Biochemist: Which surface does this antibody Fv cover on its target, a gamma-glutamylcyclotransferase AIG2-like domain-containing protein from Micromonosporaceae?

Target sequence: MPMLFSYGTLRDPAVQQATFGRLLTGQGDHLPGYAVTMLEITDPDVLAVSGQTHHPILVETGDEADSVPGAVFELTDDELVAADGYEVDDYYRVLVSLASGIRAWVYVAATP

Starting Fv: VH: EVQLVESGGGLVQPGGSLRLSCAASGFTISDYEIHWVRQAPGKGLEWVAYIYAYISYTSYADSVKGRFTISADTSKNTAYLQMNSLRAEDTAVYYCARGDVINFGRLDYWGQGTLVTVSS VL: DIQMTQSPSSLSASVGDRVTITCRASQSIGNYLAWYQQKPGKAPKLLIYSASTLQSGVPSRFSGSRSGTDFTLTISSLQPEDFATYYCQQEGQYTDHLTFGQGTKVEIK

A model of the two together, with the target as the first chain:
Amino acid sequence: MPMLFSYGTLRDPAVQQATFGRLLTGQGDHLPGYAVTMLEITDPDVLAVSGQTHHPILVETGDEADSVPGAVFELTDDELVAADGYEVDDYYRVLVSLASGIRAWVYVAATP
Amino acid sequence: EVQLVESGGGLVQPGGSLRLSCAASGFTISDYEIHWVRQAPGKGLEWVAYIYAYISYTSYADSVKGRFTISADTSKNTAYLQMNSLRAEDTAVYYCARGDVINFGRLDYWGQGTLVTVSS
Amino acid sequence: DIQMTQSPSSLSASVGDRVTITCRASQSIGNYLAWYQQKPGKAPKLLIYSASTLQSGVPSRFSGSRSGTDFTLTISSLQPEDFATYYCQQEGQYTDHLTFGQGTKVEIK
């Protein structure tokens, strides 16, 4: 069963209901060695489509004192595909190790 | 009924130490974050520290890092704040508060606070 | 740390008035902002989280909104029990530190 770490809106019950058709059971966790920064969107086409001026990106800092709080959820394979659809134009996923020792997927920015 | 009760406040001289307790009931503290937030007399709220005991994770405000240690005893359902090298600016009412572990940062239940006075 | 600038520092209002309080974050925090009410001698009480979601048991006269990094708490018709100090708080979504605004005292006119 794939594990997904979310520091964003996939933790929201309304988003979960719309995306998965159910509320997920989650556990709090942290992603050490990373920080989130807000990257300015400069491509006029992306600005026009998204309506956003900034998006979060994960930056690996190499400092274990840095940490991103979030939650980890167990998904089915079909639910992981649904999560990809929710994030489709903004992010892609990578596998990381969480503070709990859990290996989980996390979405990172697809393109600045 | 969710409840948090702080204890251990009092009068202490600069350079001294105190240990505060936050006894929880109506929930298991390892399922939540426990935060300490302080309020100096007539001033606003200042976040101090939190613990998520399930994964043994702690974080501290820069103003207290190296002097304060947060801990939990899950068998007693109690969190602690060990305060060392106390200064006059640490004088405050200290609240403990419960934070959701799925959505970090919102503090839904608070204790009534315990007063710490650091004075010569 | 993220700075939260709250305004006004105090205001006077009458029962029945519409009251607005603003809070500005020093950087983008998305919708990750909470509002608290504190009465003298009491602990803070969570009113709103995620900028606009009412905590269970909070009267519907309270509402929250966001425009960019500016956040607003609105009390649509002030009641006698609403005279208190209000704090905004960034929820630490992208950091494990929390930050509060300096507070807004709402007083009876």

Structural biologist: Mostly strands, around Q27 to H30, S67 to A71, V36, M38 and P56, plus R11 in a helix and nearby loops. Numbering is sequential along each chain; binder residues carry VH or VL, and the rest are the target's. Every complex here is a model, and every binding outcome a prediction rather than a measurement.

Biochemist: What does VH I102M with VL Y32L/Q93S do?

Structural biologist: Predicted binding is much weaker than at the start. VH I102, in CDR-H3, normally nestles against G26, Q27 and A71, while VL Q93 hydrogen-bonds to R11 and the Y7 backbone; VL Y32 only grazes the target. The variant has no reliable pose, so blame cannot be assigned.

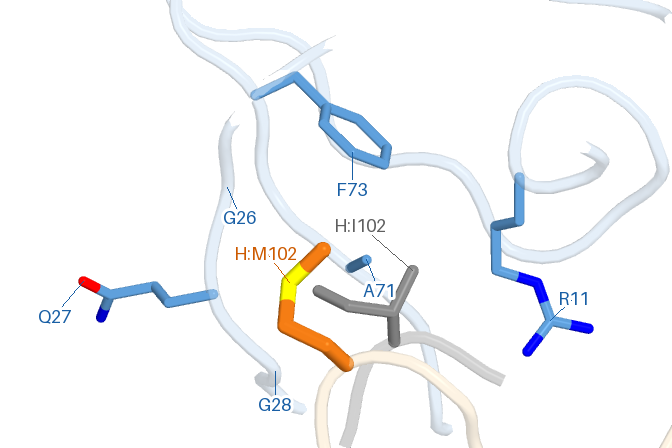
VH I102M by R11, G26, Q27 and A71, with the old side chain gray, the new orange and target residues blue. The close-ups each come from a single predicted structure, whose polar contacts are dashed; some don't hold up in repeat predictions, and the text doesn't count them.

Biochemist: And VL S28G, in CDR-L1?

Structural biologist: The predicted effect is about neutral, so the start remains the running best. Glycine gives up serine's contact with M38, which apparently matters little.

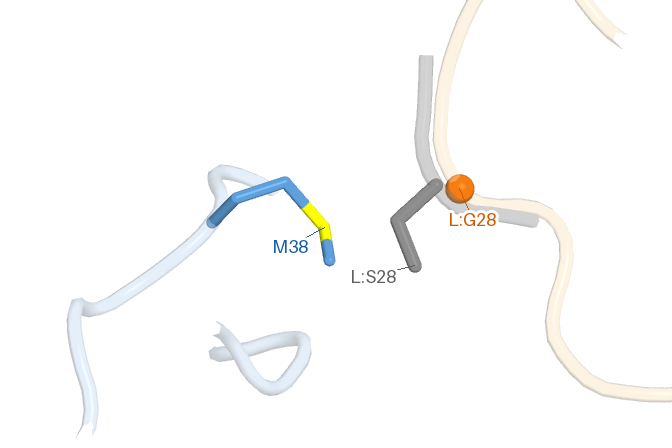
VL S28G beside M38.

Biochemist: What about VH Y57H with VL Y94R?

Structural biologist: They are predicted to destabilize the complex severely, leaving no dependable pose. In the running best, VH Y57 lies against H30 and hydrogen-bonds to S67, and VL Y94 covers V36, M38 and P56. Arginine may suit that nonpolar patch poorly, but the pair doesn't isolate it.

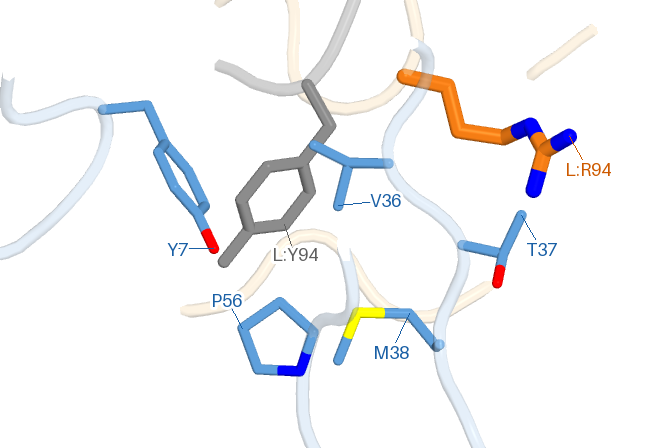
VL Y94R on the earlier design's pose, near V36, M38 and P56.

Biochemist: How does VH N103Q fare?

Structural biologist: It is predicted to strengthen binding and becomes the running best. Asparagine only brushes R11; glutamine, one methylene longer, hydrogen-bonds to its backbone, so reach probably matters. Elsewhere, VH F104 gains G70 and VL Y32 bonds to D12, while VL S28 slips off M38.

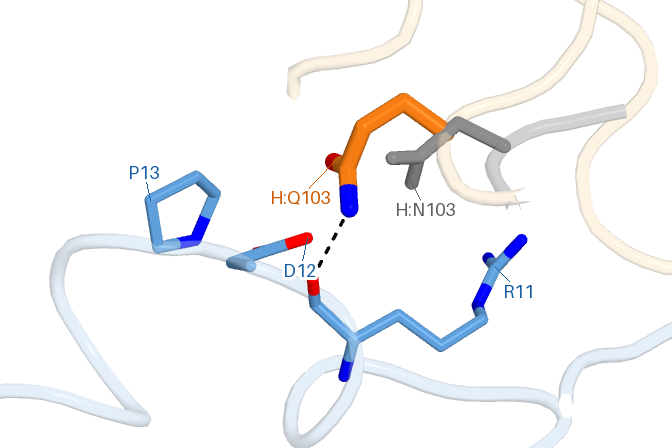
VH N103Q near R11, D12 and P13.

Biochemist: On that background, VH V101F with VL S28I?

Structural biologist: The modelled interaction gets weaker. VL I28 reaches M38 and H54, but VH F101 rests on P69 instead of valine's partner, G28. VH Q103 loses its hydrogen bond, VH I102 loses A71 and VH I55 loses H30. The bulky ring may displace CDR-H3.

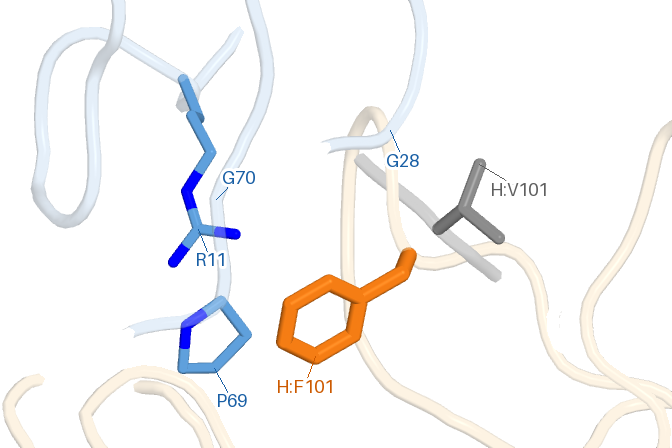
VH V101F near G28 and P69.

Biochemist: What happens with VH Y57F alone?

Structural biologist: Predicted binding is far weaker, with no trustworthy pose. Only a hydroxyl is removed, and in the running best this tyrosine lies against H30 and S67 without its earlier hydrogen bond. The contacts don't explain such a drop.

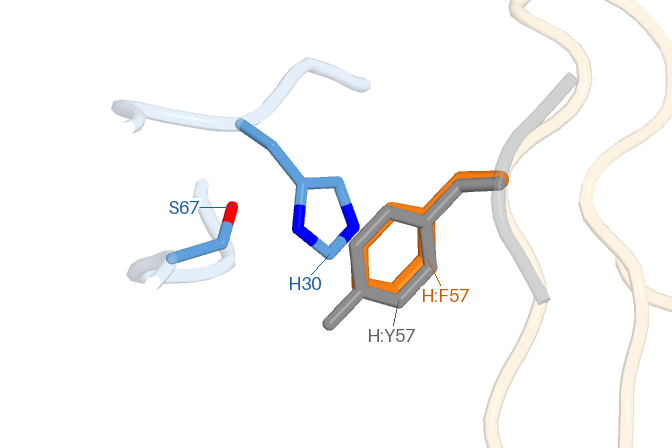
VH Y57F on the earlier design's pose, beside H30 and S67.

Biochemist: And VH Y52T/I102F?

Structural biologist: The predicted effect is strongly negative, and the pose is uncertain. Threonine is probably too short to copy the hydrogen bond from VH Y52 to the G28 backbone, while phenylalanine may crowd isoleucine's place by Q27 and A71. Either could be responsible.

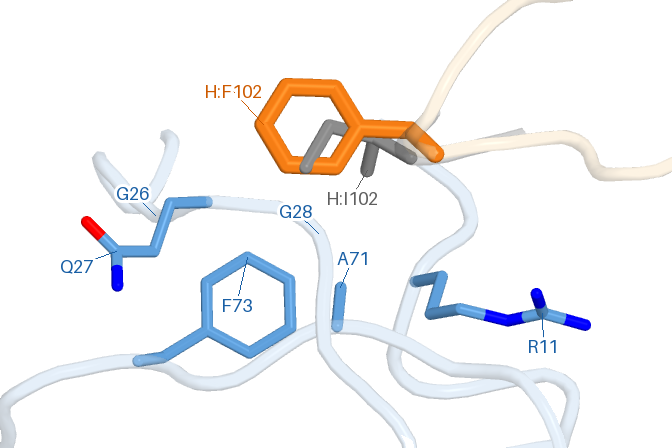
VH I102F near G26, Q27, A71 and F73.

Biochemist: What about VH I55L/V101Y?

Structural biologist: This pair is predicted to weaken binding greatly. Leucine keeps D29 and S100 but loses H30. The ring at VH 101 again trades G28 for P69, while VH I102 loses A71 and its backbone bond to R11, and VH F104 loses G70. That recurring shift suggests valine fits better, though neither step changes it alone.

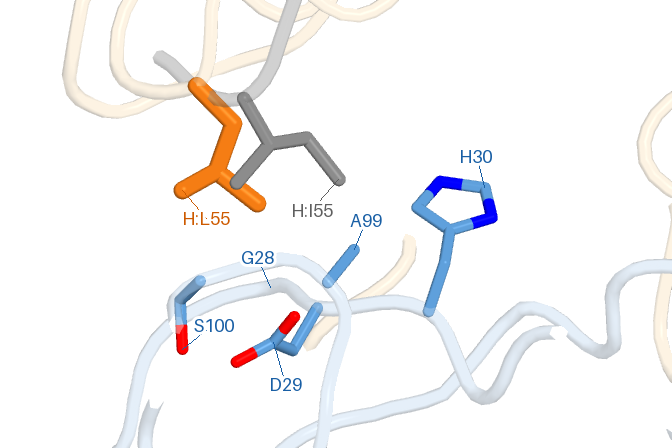
VH I55L near D29, H30 and S100.

Biochemist: How about VH Y57F with VL Y32E/D96P?

Structural biologist: Predicted binding is stronger, and all three edits enter the running best. VL E32 replaces tyrosine's hydrogen bond to D12 with a salt bridge to R11, despite D12's like charge nearby. VH F57 keeps H30 and S67, and VL P96 skims H30, S67 and P69, where aspartate made no lasting contact. Since VH Y57F alone fares badly, the VL edits presumably compensate, perhaps through that charge pairing.

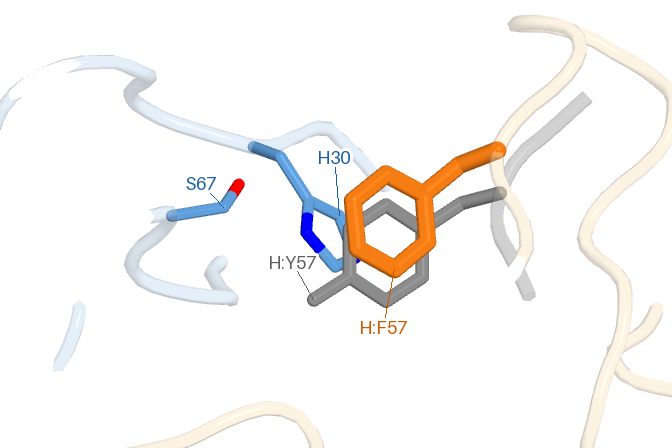
VH Y57F beside H30 and S67.

Biochemist: What if VH Q103N restores the asparagine?

Structural biologist: That is predicted to destabilize the complex. The shorter amide loses the R11 backbone bond, and VH Y52 loses its bond to G28. New packing, including VH F57 on A99, evidently doesn't make up for it. This supports the case for glutamine's reach.

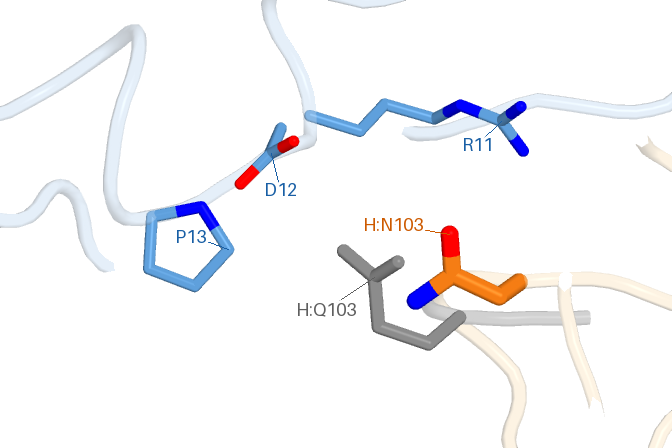
VH Q103N near R11, D12 and P13.

Biochemist: And VH Y52H/F104W with VL T95W?

Structural biologist: The modelled interaction gets much weaker, and no convincing pose emerges. Histidine may fall short of tyrosine's bond to G28. The tryptophans add bulk where VH F104 meets R11, P69 and G70 and VL T95 grazes P69, so crowding is also plausible.

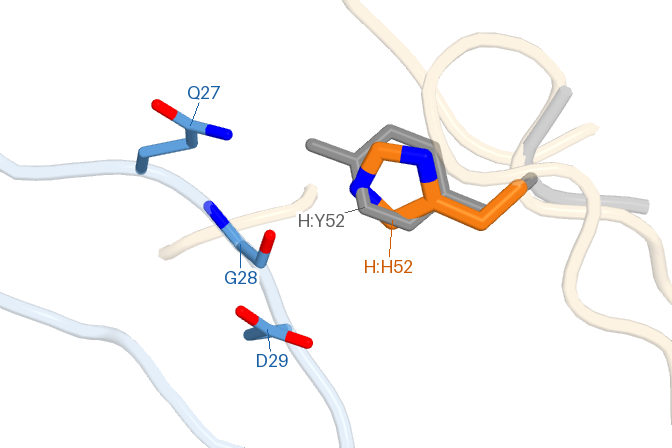
VH Y52H near Q27, G28 and D29.

Biochemist: What does VL G30S do?

Structural biologist: Predicted binding is essentially unchanged, and the edit isn't kept. Neither residue makes a sustained contact with the target.

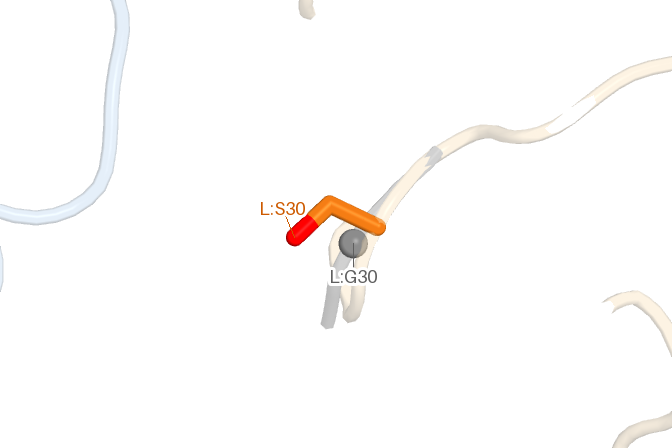
VL G30S, with no target residue close enough to draw.

Biochemist: And VH Y50R/Y52R, both in CDR-H2?

Structural biologist: They are predicted to weaken binding sharply, without a credible pose. The tyrosines hydrogen-bond to H30 and the G28 backbone, respectively. Flexible, charged arginines probably cannot reproduce the way those flat rings present their hydroxyls to the strand.

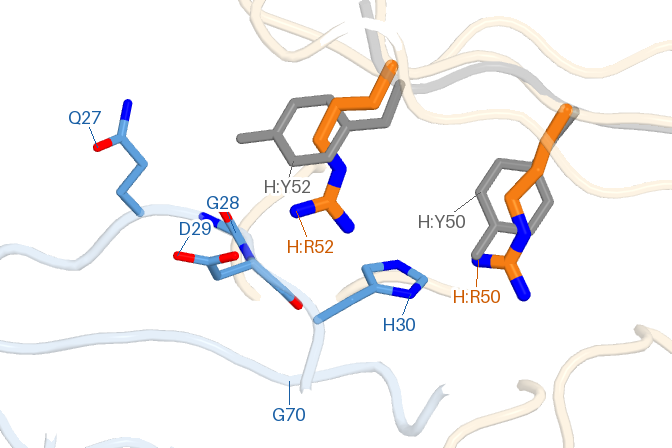
VH Y50R/Y52R on the earlier design's pose, near G28, D29 and H30.

Biochemist: What about VH F104L with VL Q93A?

Structural biologist: Together they are predicted to stabilize the complex, giving a new running best. Leucine keeps P69 but releases R11 and G70, and alanine gives up the bond to the Y7 backbone. Meanwhile, VH I102 reaches F73, and the VH Q103 backbone adds a bond to R11. Trimming may let CDR-H3 settle closer, though neither edit can be credited alone.

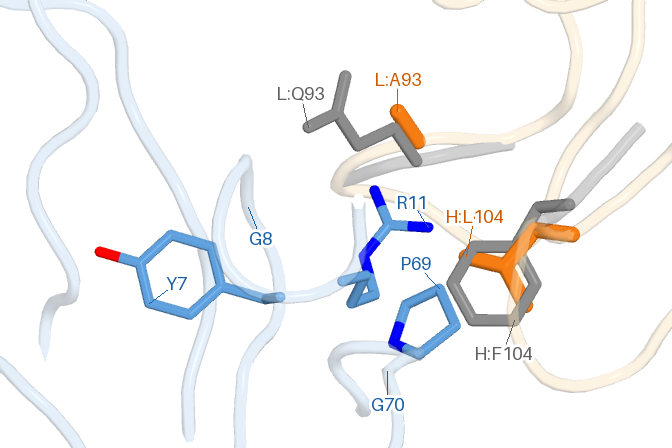
VH F104L and VL Q93A near Y7, R11, P69 and G70.

Biochemist: How does VH F57Y/I102L fare?

Structural biologist: The predicted effect is heavily negative. Tyrosine keeps H30 and S67, and VH Y50 bonds to H30. Leucine, however, retains only G26 and Q27, losing A71 and F73, and the backbones of VH 102 and 103 both release R11. Isoleucine's branching probably matters, although the edits come together.

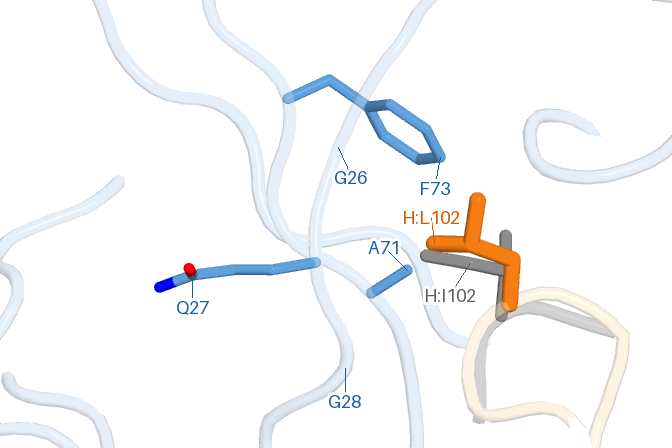
VH I102L near G26, Q27, A71 and F73.

Biochemist: And VL Y94R alone?

Structural biologist: Predicted binding is much weaker, with no well-defined pose. This CDR-L3 tyrosine lies across Y7, V36 and P56, a largely nonpolar surface that likely prefers a ring to a charge.

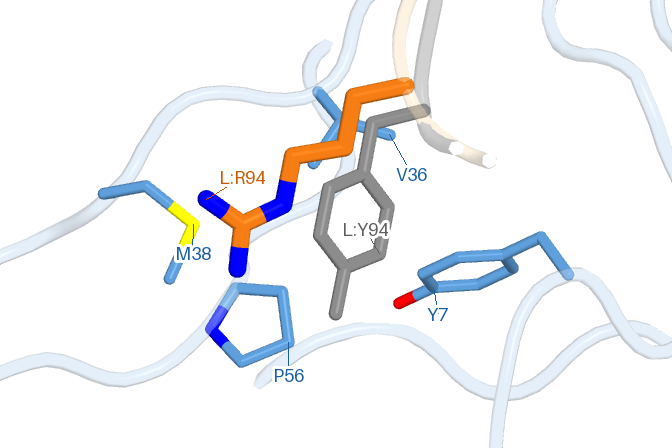
VL Y94R on the earlier design's pose, near Y7, V36 and P56.

Biochemist: Which design is best overall?

Structural biologist: The one carrying VH Y57F/N103Q/F104L and VL Y32E/Q93A/D96P. Its predicted binding is far stronger than the start's, and its interface is modelled with confidence.

Its sequence: VH: EVQLVESGGGLVQPGGSLRLSCAASGFTISDYEIHWVRQAPGKGLEWVAYIYAYISFTSYADSVKGRFTISADTSKNTAYLQMNSLRAEDTAVYYCARGDVIQLGRLDYWGQGTLVTVSS VL: DIQMTQSPSSLSASVGDRVTITCRASQSIGNELAWYQQKPGKAPKLLIYSASTLQSGVPSRFSGSRSGTDFTLTISSLQPEDFATYYCQQEGAYTPHLTFGQGTKVEIK

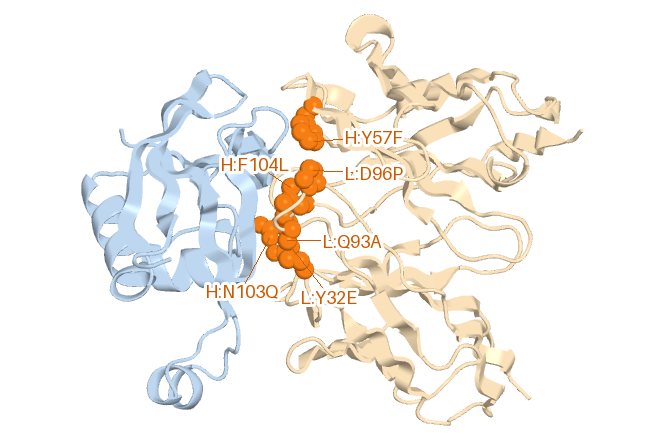
The final complex, target pale blue and binder pale orange, with side chains that differ from the start as orange spheres.

Biochemist: So what does this target want from a binder?

Structural biologist: The predictions favor surrounding R11 with partners: a glutamate at VL 32 for its charge, a glutamine at VH 103 to reach its backbone, and backbone bonds from VH 102 and 103. They favor compact nonpolar side chains in CDR-H3, with VH V101 on G28, VH I102 against A71 and F73, and VH L104 on P69. Along Q27 to H30, they favor VH Y52's hydrogen bond and packing by VH Y54, VH I55 and a ring at VH 57, whose best identity depends on context. VL Y94 should stay aromatic over Y7, V36 and P56.

They argue against arginine at VL 94 and asparagine at VH 103. With less certainty, because those edits come in groups, they also disfavor bulky rings at VH 101 and replacing VH Y50, VH Y52 or VH I102.